The starting design is a 125-residue nanobody set against an acylphosphatase from Bacillaceae. Every structure and binding effect described here is computed, not measured in a laboratory.

Target sequence: MVRLHITVSGNVQGVGYRYFAQMKASQFGITGWVRNLSEGGVEIVAVGDRENLEQFMDSLREGNPFSKVTDISFVELEDTEPFHSFKIKY

Starting design: QVQLQESGGGLVQPGSSLRLSCAASGFSFSGYYMHWVRQAPGKGPEWVSIIKSLTGTANYATSVKGRFSISRDNPSKTLYLQMNSLRPEDSAVYYCAREKLGAGWSESWDGFDYRGQGTQVTVSS

The predicted pose of the binder on its target:
């Protein structure tokens, strides 16, 4: 199990990106949350196994049809305890 | 600003080894799939290898599989290519290249948004 703090930049607010991320997290068995950042972009905390997290990250890089992802970064966090689900935070 | 700078090329004899390096700056290196692409004079680009970001999974062109090894060191933002058992047909300019977000594998430059200046590898018989 790995825990990532992910930042996604681009035209990713107001285009369904958070719901897209939630759908992909469910698909790959990822728990955590996603929220919009006040300065633009989205912030994600994701917990899952390393291979499933790579596939989740690939989906985030591609984005949904209405989004345009221009940058992605992450750091690994020490606490790997999973969440109960993957939620959108407001 | 994104910068990629290759080094470690040179003139060597067949059967020799070289290790190429690529220093990355100006972006979150660990977040991107990285590639080596080579180009011989008068030829189009030839994809050589990929390394994924989180898993470090690597893959290779059939022409180099078993002889070349790609690696990365995310803390130092450096990509490597270990080239063993070099042959004259490996002579080319070698580029490190950053995969476009959401792109797939490509045999052309279309899948990459940045590359360095290249480093020349010459294997003379």
């Amino acid at each position: 199990m790995v825990r990532l703090h992910i930042t996604v930049s681009g035209n990713v607010q107001g285009v369904g990106y958070r719901y897209f991320a939630q759908m992909k997290a469910s698909q790959f068995g990822i728990t955590g949350w996603v929220r919009n950042l006040s300065e633009g972009g989205v912030e994600i905390v994701a917990v899952g196994d390393r291979e499933n997290l790579e596939q989740f990250m690939d989906s985030l890089r591609e984005g949904n049809p209405f989004s345009k992802v221009t940058d992605i970064s992450f750091v690994e966090l020490e606490d790997t305890e999973p969440f109960h689900s993957f939620k959108i935070k407001y | 600003q994104v910068q990629l700078q290759e080094s470690g090329g040179g003139l060597v004899q067949p059967g020799s080894s070289l290790r190429l390096s690529c220093a990355a700056s100006g972006f979150s290196f660990s977040g991107y799939y990285m590639h080596w692409v080579r180009q011989a004079p008068g030829k189009g680009p030839e994809w050589v290898s990929i390394i994924k970001s989180l898993t470090g999974t690597a893959n290779y062109a059939t022409s180099v599989k078993g002889r070349f090894s790609i690696s990365r060191d995310n803390p130092s933002k450096t990509l490597y290519l270990q080239m063993n058992s070099l042959r004259p047909e490996d002579s080319a300019v070698y580029y490190c290249a950053r995969e476009k977000l959401g792109a797939g594998w490509s045999e052309s430059w279309d899948g990459f948004d940045y590359r360095g200046q290249g480093t020349q590898v010459t294997v003379s018989s």

Numbering is sequential along each chain, without an antibody scheme. The nanobody straddles a target helix, from R50 to E62, and the neighbouring strand, from V69 to F74. Its CDR1 loop spans both. CDR2 gathers hydrogen bonds around target E54 and sets its own L54 against target L4, L53 and F74, while CDR3 lays L101 between target R61 and the strand.

## Variant 1: S28L, L54E, L101D

Three binder residues change: S28, which touches target S73; L54, which lies among target L4, R50, L53, E54 and F74; and L101, which meets target R61 and V69 through I72. Predicted binding is far weaker, and the starting sequence remains the working design. No reliable pose emerges. Putting acids in place of interface leucines is the likely cost, though the edits cannot be separated.

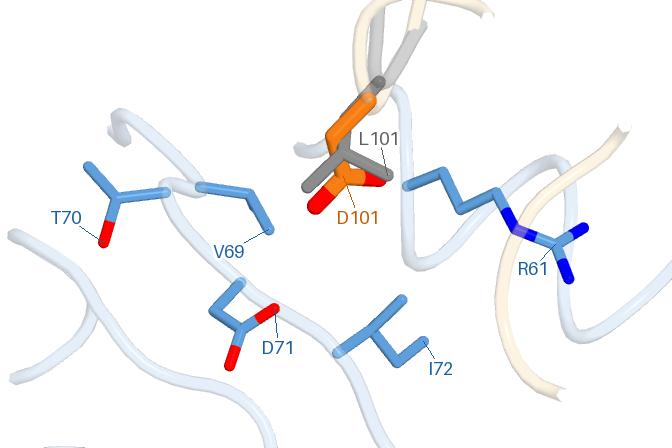
Binder L101D, overlaid on the earlier pose near target R61 and V69 through I72, with the old side chain gray, the new one orange and target residues blue. In every panel, a dashed line is a polar contact in that particular model; the description keeps to bonds found in a majority of the models.

## Variant 2: L54K

Binder L54 alone changes, bringing lysine to the patch around target L4, L53 and F74. The result is much weaker predicted binding, with no dependable placement of the nanobody. Lysine has a long hydrocarbon stem, but its charged tip is probably costly to bury here.

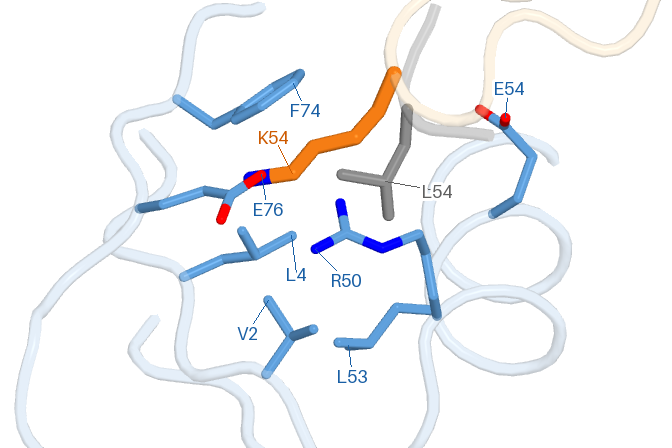
Binder L54K, overlaid on the earlier pose near target L4, R50, L53, E54 and F74.

## Variant 3: Y33H

Histidine replaces binder Y33, which rests against target E54, D58 and R61 and hydrogen-bonds to D58. Predicted binding becomes far stronger, and Y33H enters the working design. H33 keeps the E54 contact and D58 bond and adds a bond to R61. Binder S53 meanwhile loses its bond to target E54, and binder L101 its contact with target I72. The smaller ring, able to donate and accept hydrogen bonds, may suit the adjacent acid and base.

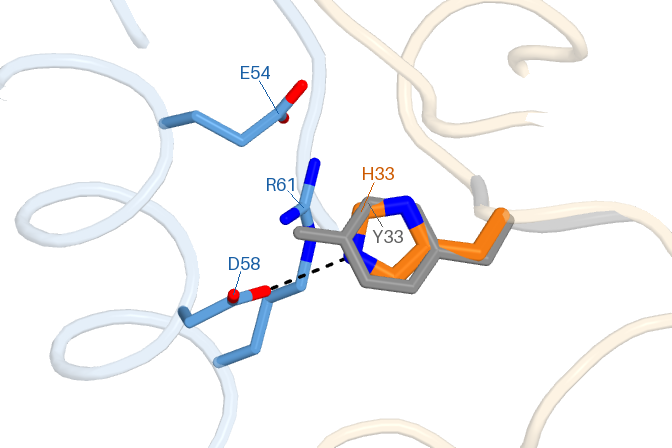
Binder Y33H beside target E54, D58 and R61.

## Variant 4: E99Q

Binder E99, a CDR3 residue without persistent target contact, becomes glutamine. Predicted binding is stronger, and the edit is carried forward. Q99 also stays clear of the target, but a backbone hydrogen bond appears between binder G102 and target R61. Removing the charge may settle the loop or ease repulsion from an acid-rich site.

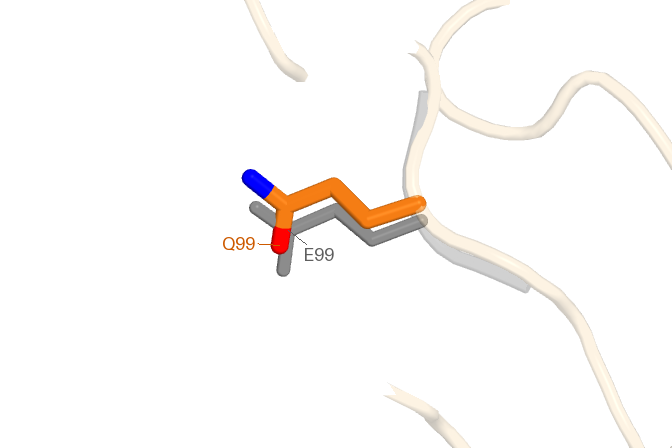
Binder E99Q, with no target residue close enough to draw.

## Variant 5: H33Y

Tyrosine returns in place of binder H33, which touches target E54 and bonds to D58 and R61. This weakens predicted binding, so histidine stays. Y33 lies against the same residues but lacks the R61 hydrogen bond, suggesting that the bond helps in this setting.

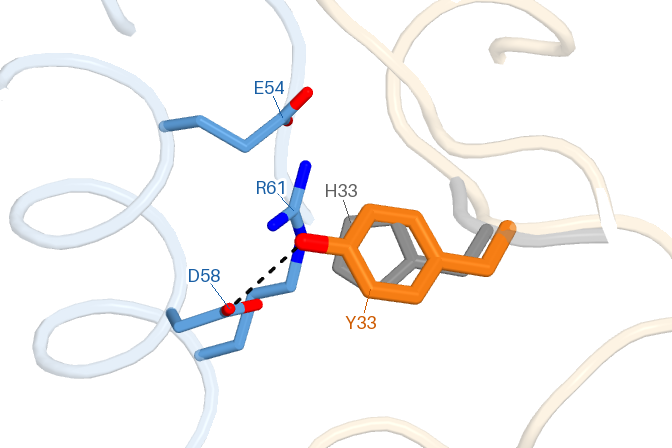
Binder H33Y beside target E54, D58 and R61.

## Variant 6: G104I

Isoleucine replaces binder G104, which makes no lasting contact with the target. Predicted binding is weaker, and the edit is dropped. I104 finds no partner either, and the bond between binder G102 and target R61 disappears. A branched side chain may restrict a CDR3 shape that glycine allows.

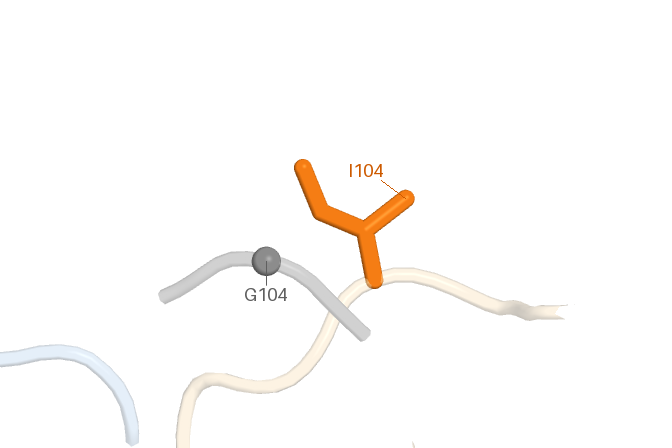
Binder G104I, with the old binder overlaid on the new pose and no target residue close enough to draw.

## Variant 7: T55H

Binder T55, here changed to histidine, touches target R50, E51 and E54 and bonds to E54 through both backbone and side chain. Far weaker predicted binding follows, and the pose becomes uncertain. The ring probably cannot reproduce the short reach of threonine's hydroxyl to the carboxylate.

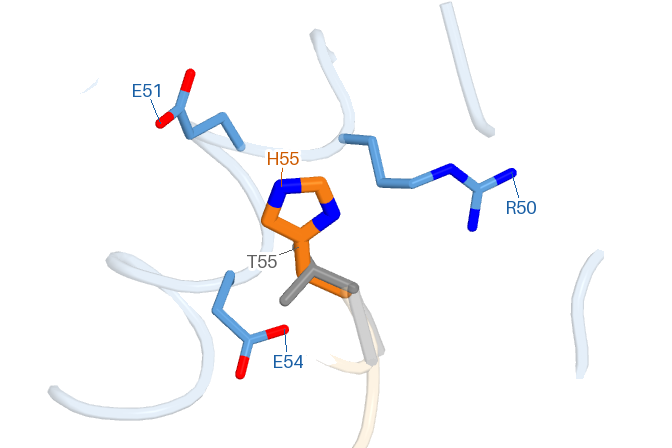
Binder T55H beside target R50, E51 and E54.

## Variant 8: G31N

Asparagine replaces binder G31, whose backbone hydrogen-bonds to target R61. Predicted binding weakens sharply. N31 keeps that bond and reaches target S73 and F74, and binder S53 regains its bond to target E54. However, binder S28 leaves target S73, and binder H33 loses its contact with target E54 and its bond to R61. Making room for a side chain seems to displace the neighbours.

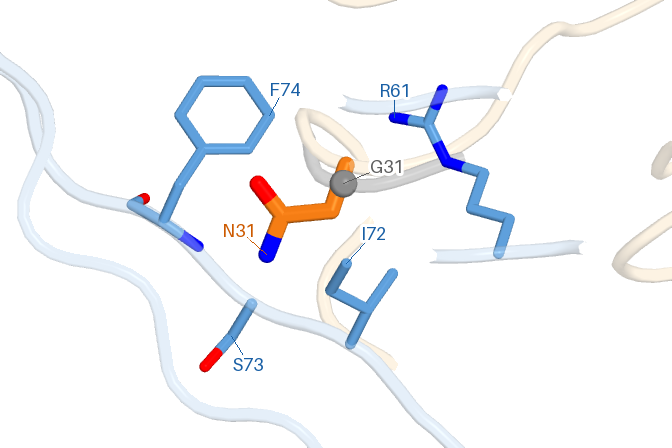
Binder G31N beside target R61, I72, S73 and F74.

## Variant 9: S30N, H33Y, F112I

Before these edits, binder S30 touches target F74, binder H33 engages target E54, D58 and R61, and binder F112 has no regular target partner. Together the edits give stronger predicted binding, and all three enter the working design.

N30 adds a hydrogen bond to the backbone of target F74, Y33 again lacks the R61 bond, and I112 stays off the target. Binder S28 now bonds to target D71, while binder Y32 leans on D71 and bonds to the target T70 backbone. Binder G102 loses its bond to target R61, and binder L54 its packing against target E54. Since H33Y alone was unfavourable, one or both of the other edits presumably compensate, perhaps by seating CDR1 better along the strand.

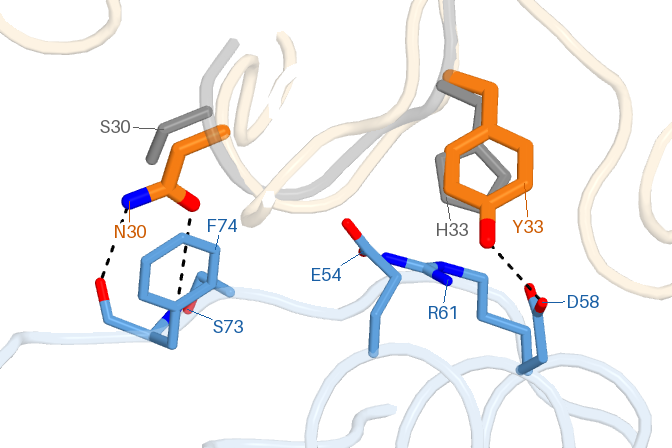
Binder H33Y and S30N with target E54, D58, R61, S73 and F74.

## Variant 10: L54I, T55I, G102S

Binder L54 now sits among target L4, R50, L53, M57 and F74, binder T55 bonds to target E54, and binder G102 grazes target R61 and E62. With all three edited, predicted binding is far weaker. I54 no longer reaches target L4, I55 keeps its backbone bond to target E54 but loses the side-chain one, and S102 only brushes R61. Altered branching and the missing hydroxyl are plausible causes, though neither is isolated.

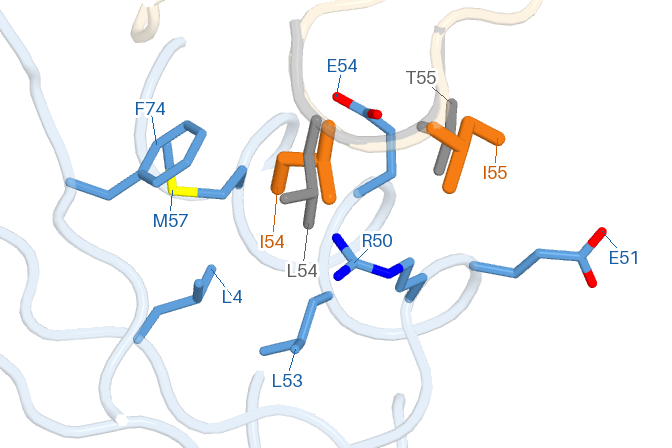
Binder L54I and T55I among target L4, R50, L53, E54, M57 and F74.

## Variant 11: G31Y

Binder G31, which meets target R61 through a backbone bond, becomes tyrosine. Binding is predicted to be much weaker. Y31 touches target M57, R61, I72 and F74 and adds bonds to M57 and R61. Yet binder Y32 loses its bond to target T70 and its packing against D71, and binder Y33 gains a bond to target R61 but stops resting against D58. As with asparagine, the new contacts apparently fail to repay the disturbance to the loop.

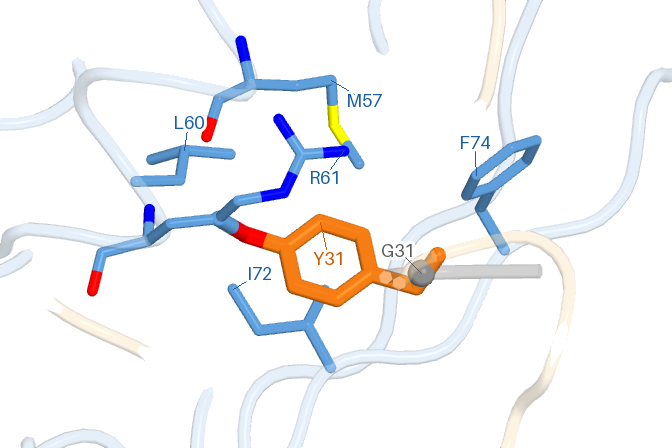
Binder G31Y beside target M57, L60, R61, I72 and F74.

## Variant 12: S28E, Y33R, L54A

These edits replace binder S28, bonded to target D71; Y33, lying against target E54, D58 and R61; and L54, in the target's hydrophobic patch. Predicted binding is far weaker, and no trustworthy pose results. Each edit could contribute: glutamate approaches an acid, arginine approaches another arginine, and alanine would leave the patch underfilled.

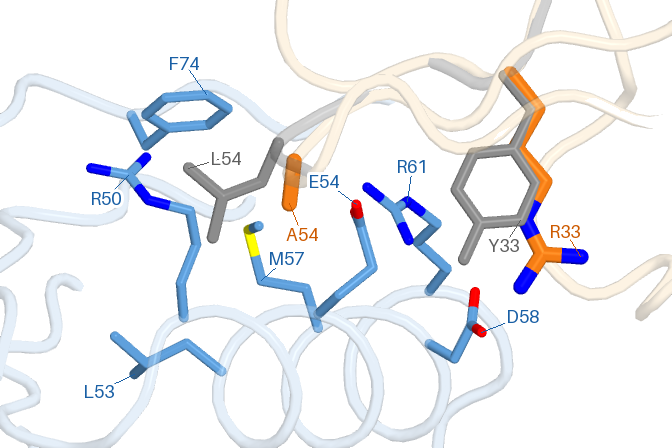
Binder L54A and Y33R, overlaid on the earlier pose near target L53, E54, M57, D58, R61 and F74.

## Variant 13: N30S, A103L, I112F

Binder N30, bonded to the backbone of target F74, reverts to serine. Binder A103 becomes leucine and I112 reverts to phenylalanine, both at positions lacking sustained target contact. The combination greatly weakens predicted binding. L103 reaches target E62 and binder G102 regains its R61 bond, but the bonds from binder positions 28, 30 and 32 to target D71, F74 and T70, respectively, vanish. This fits a role for position 30 or 112 in seating CDR1, although A103L may share the blame.

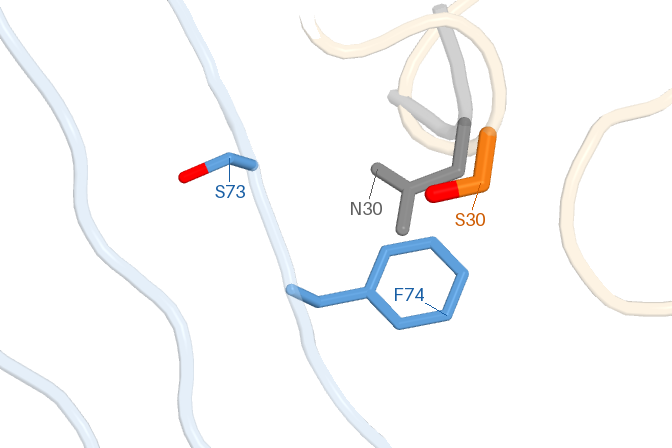
Binder N30S beside target S73 and F74.

## Variant 14: E107P

Proline replaces binder E107, a CDR3 residue that does not consistently meet the target. Predicted binding is essentially unchanged, and the working design keeps glutamate. P107 is likewise unengaged, so this position seems to tolerate both lost charge and a stiffer backbone.

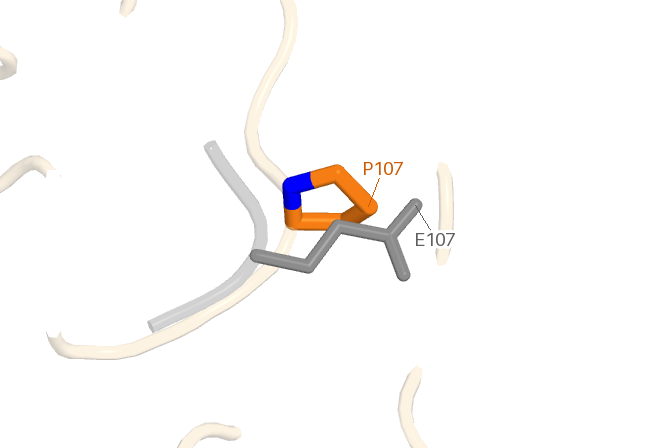
Binder E107P, with no target residue close enough to draw.

## Variant 15: L54D

Aspartate takes the place of binder L54 among target L4, R50, L53, M57 and F74. Predicted binding becomes far weaker, and the nanobody cannot be placed reliably. With lysine also faring poorly, the likely requirement is a well-fitting nonpolar side chain, which neither charge supplies.

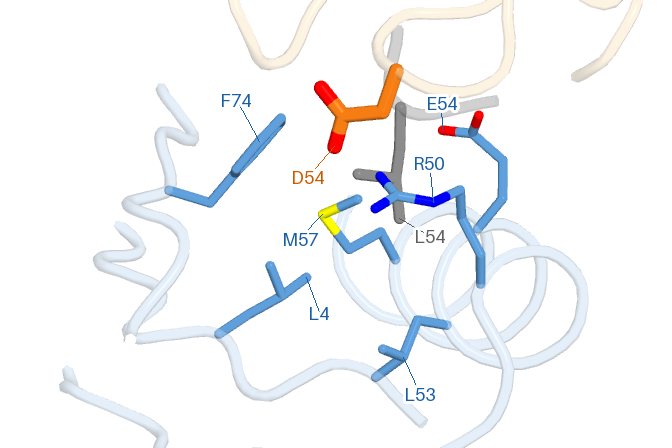
Binder L54D, overlaid on the earlier pose near target L4, R50, L53, E54, M57 and F74.

## Variant 16: L101Y

Binder L101, nestled against target R61, V69, T70 and D71, becomes tyrosine. The variant has much weaker predicted binding. Y101 retains those neighbours, reaches target I72 and bonds to its backbone. However, binder Y32 loses its hold on target D71, and binder L54 trades contact with target M57 for E54. The larger ring may shift the surrounding interface.

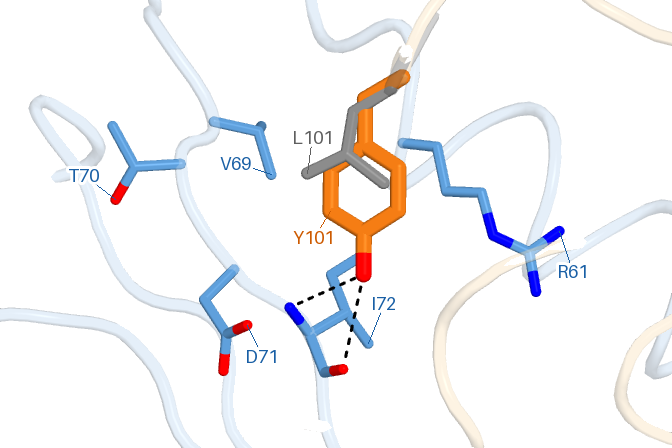
Binder L101Y beside target R61 and V69 through I72.

## Variant 17: T55Q

Glutamine replaces binder T55, which touches target R50 and E54 and offers its hydroxyl to E54. Predicted binding weakens greatly. Q55 touches target R50 and E51 but bonds to E54 only through its backbone. Polarity alone seems insufficient when the donor sits at the end of a longer side chain.

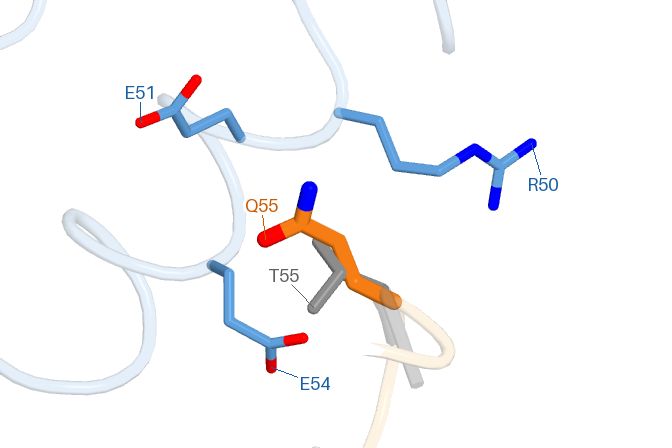
Binder T55Q beside target R50, E51 and E54.

## Variant 18: N30E

Binder N30, which touches target F74 and bonds to its backbone, becomes glutamate. Predicted binding stays about level, and asparagine is retained. E30 lies against target S73 and F74 without the hydrogen bond. That bond therefore looks dispensable, which cautions against crediting it with the gain in variant 9.

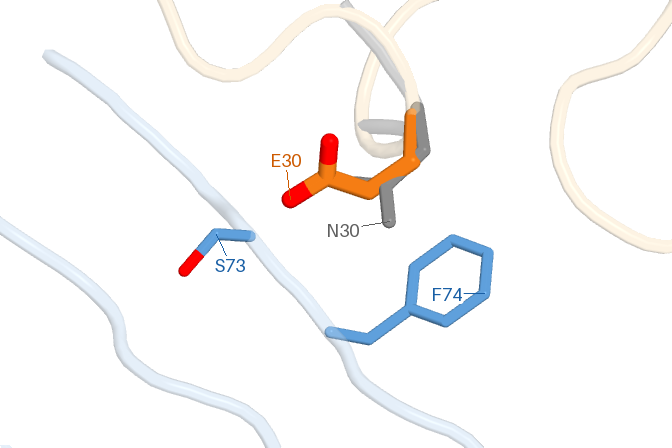
Binder N30E beside target S73 and F74.

## Variant 19: Y32D, K52I, T55Y

The edits replace binder Y32, bonded to target T70 and D71, along with binder K52 and T55, which both meet target E54. Predicted binding is far weaker, with no credible pose, and the working design stands. Aspartate may repel target D71, while the other edits would deprive target E54 of a nearby positive charge and a close hydroxyl. Their separate effects are unknown.

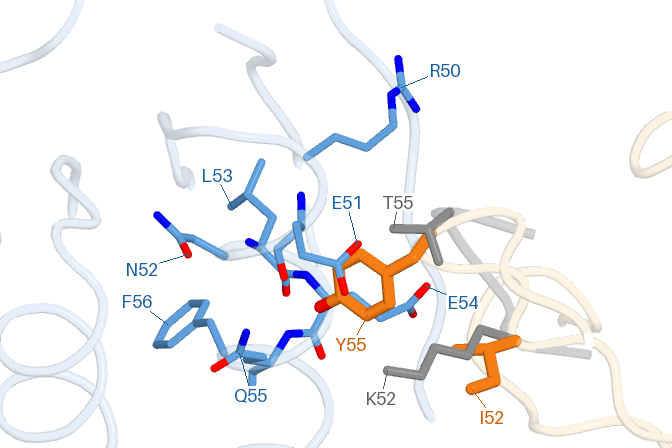
Binder T55Y and K52I, overlaid on the earlier pose near target R50 through F56.

## The final design

The best design overall is variant 9, which differs from the start by S30N, E99Q and F112I. Its predicted binding is far stronger than that of the starting design, and its interface is modelled with confidence.

Final design: QVQLQESGGGLVQPGSSLRLSCAASGFSFNGYYMHWVRQAPGKGPEWVSIIKSLTGTANYATSVKGRFSISRDNPSKTLYLQMNSLRPEDSAVYYCARQKLGAGWSESWDGIDYRGQGTQVTVSS

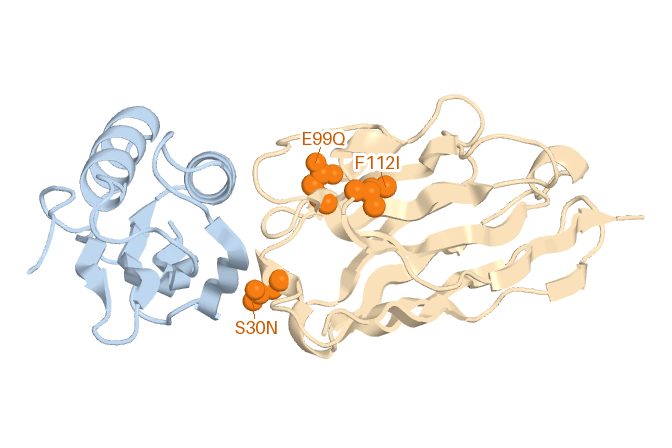
The whole final complex, with the target pale blue, the binder pale orange and side chains that differ from the start as orange spheres.

## What this target wants

At the helix, the predictions favor leucine at binder position 54, filling the patch formed by target L4, R50, L53, M57 and F74. Beside it they favor threonine at 55, whose short hydroxyl side chain joins binder K52 and S53 around target E54. Binder position 33 suits a ring that bonds to target D58. Histidine outperforms tyrosine in direct comparisons, although the final design carries tyrosine.

Toward the strand, the favored binder keeps glycine at 31 and leucine at 101 against target R61, with binder S28 and Y32 bonding to target D71. Binder position 30 accepts asparagine or glutamate. Away from direct contact, neutral glutamine is favored at 99, while the contribution of I112 remains unresolved.

The predictions argue against charge at binder position 54, longer or bulkier residues at 55, added side chains at 31, isoleucine at 104 and tyrosine at 101. On this surface, an edit that gains contacts of its own can still weaken predicted binding when its neighbours lose theirs.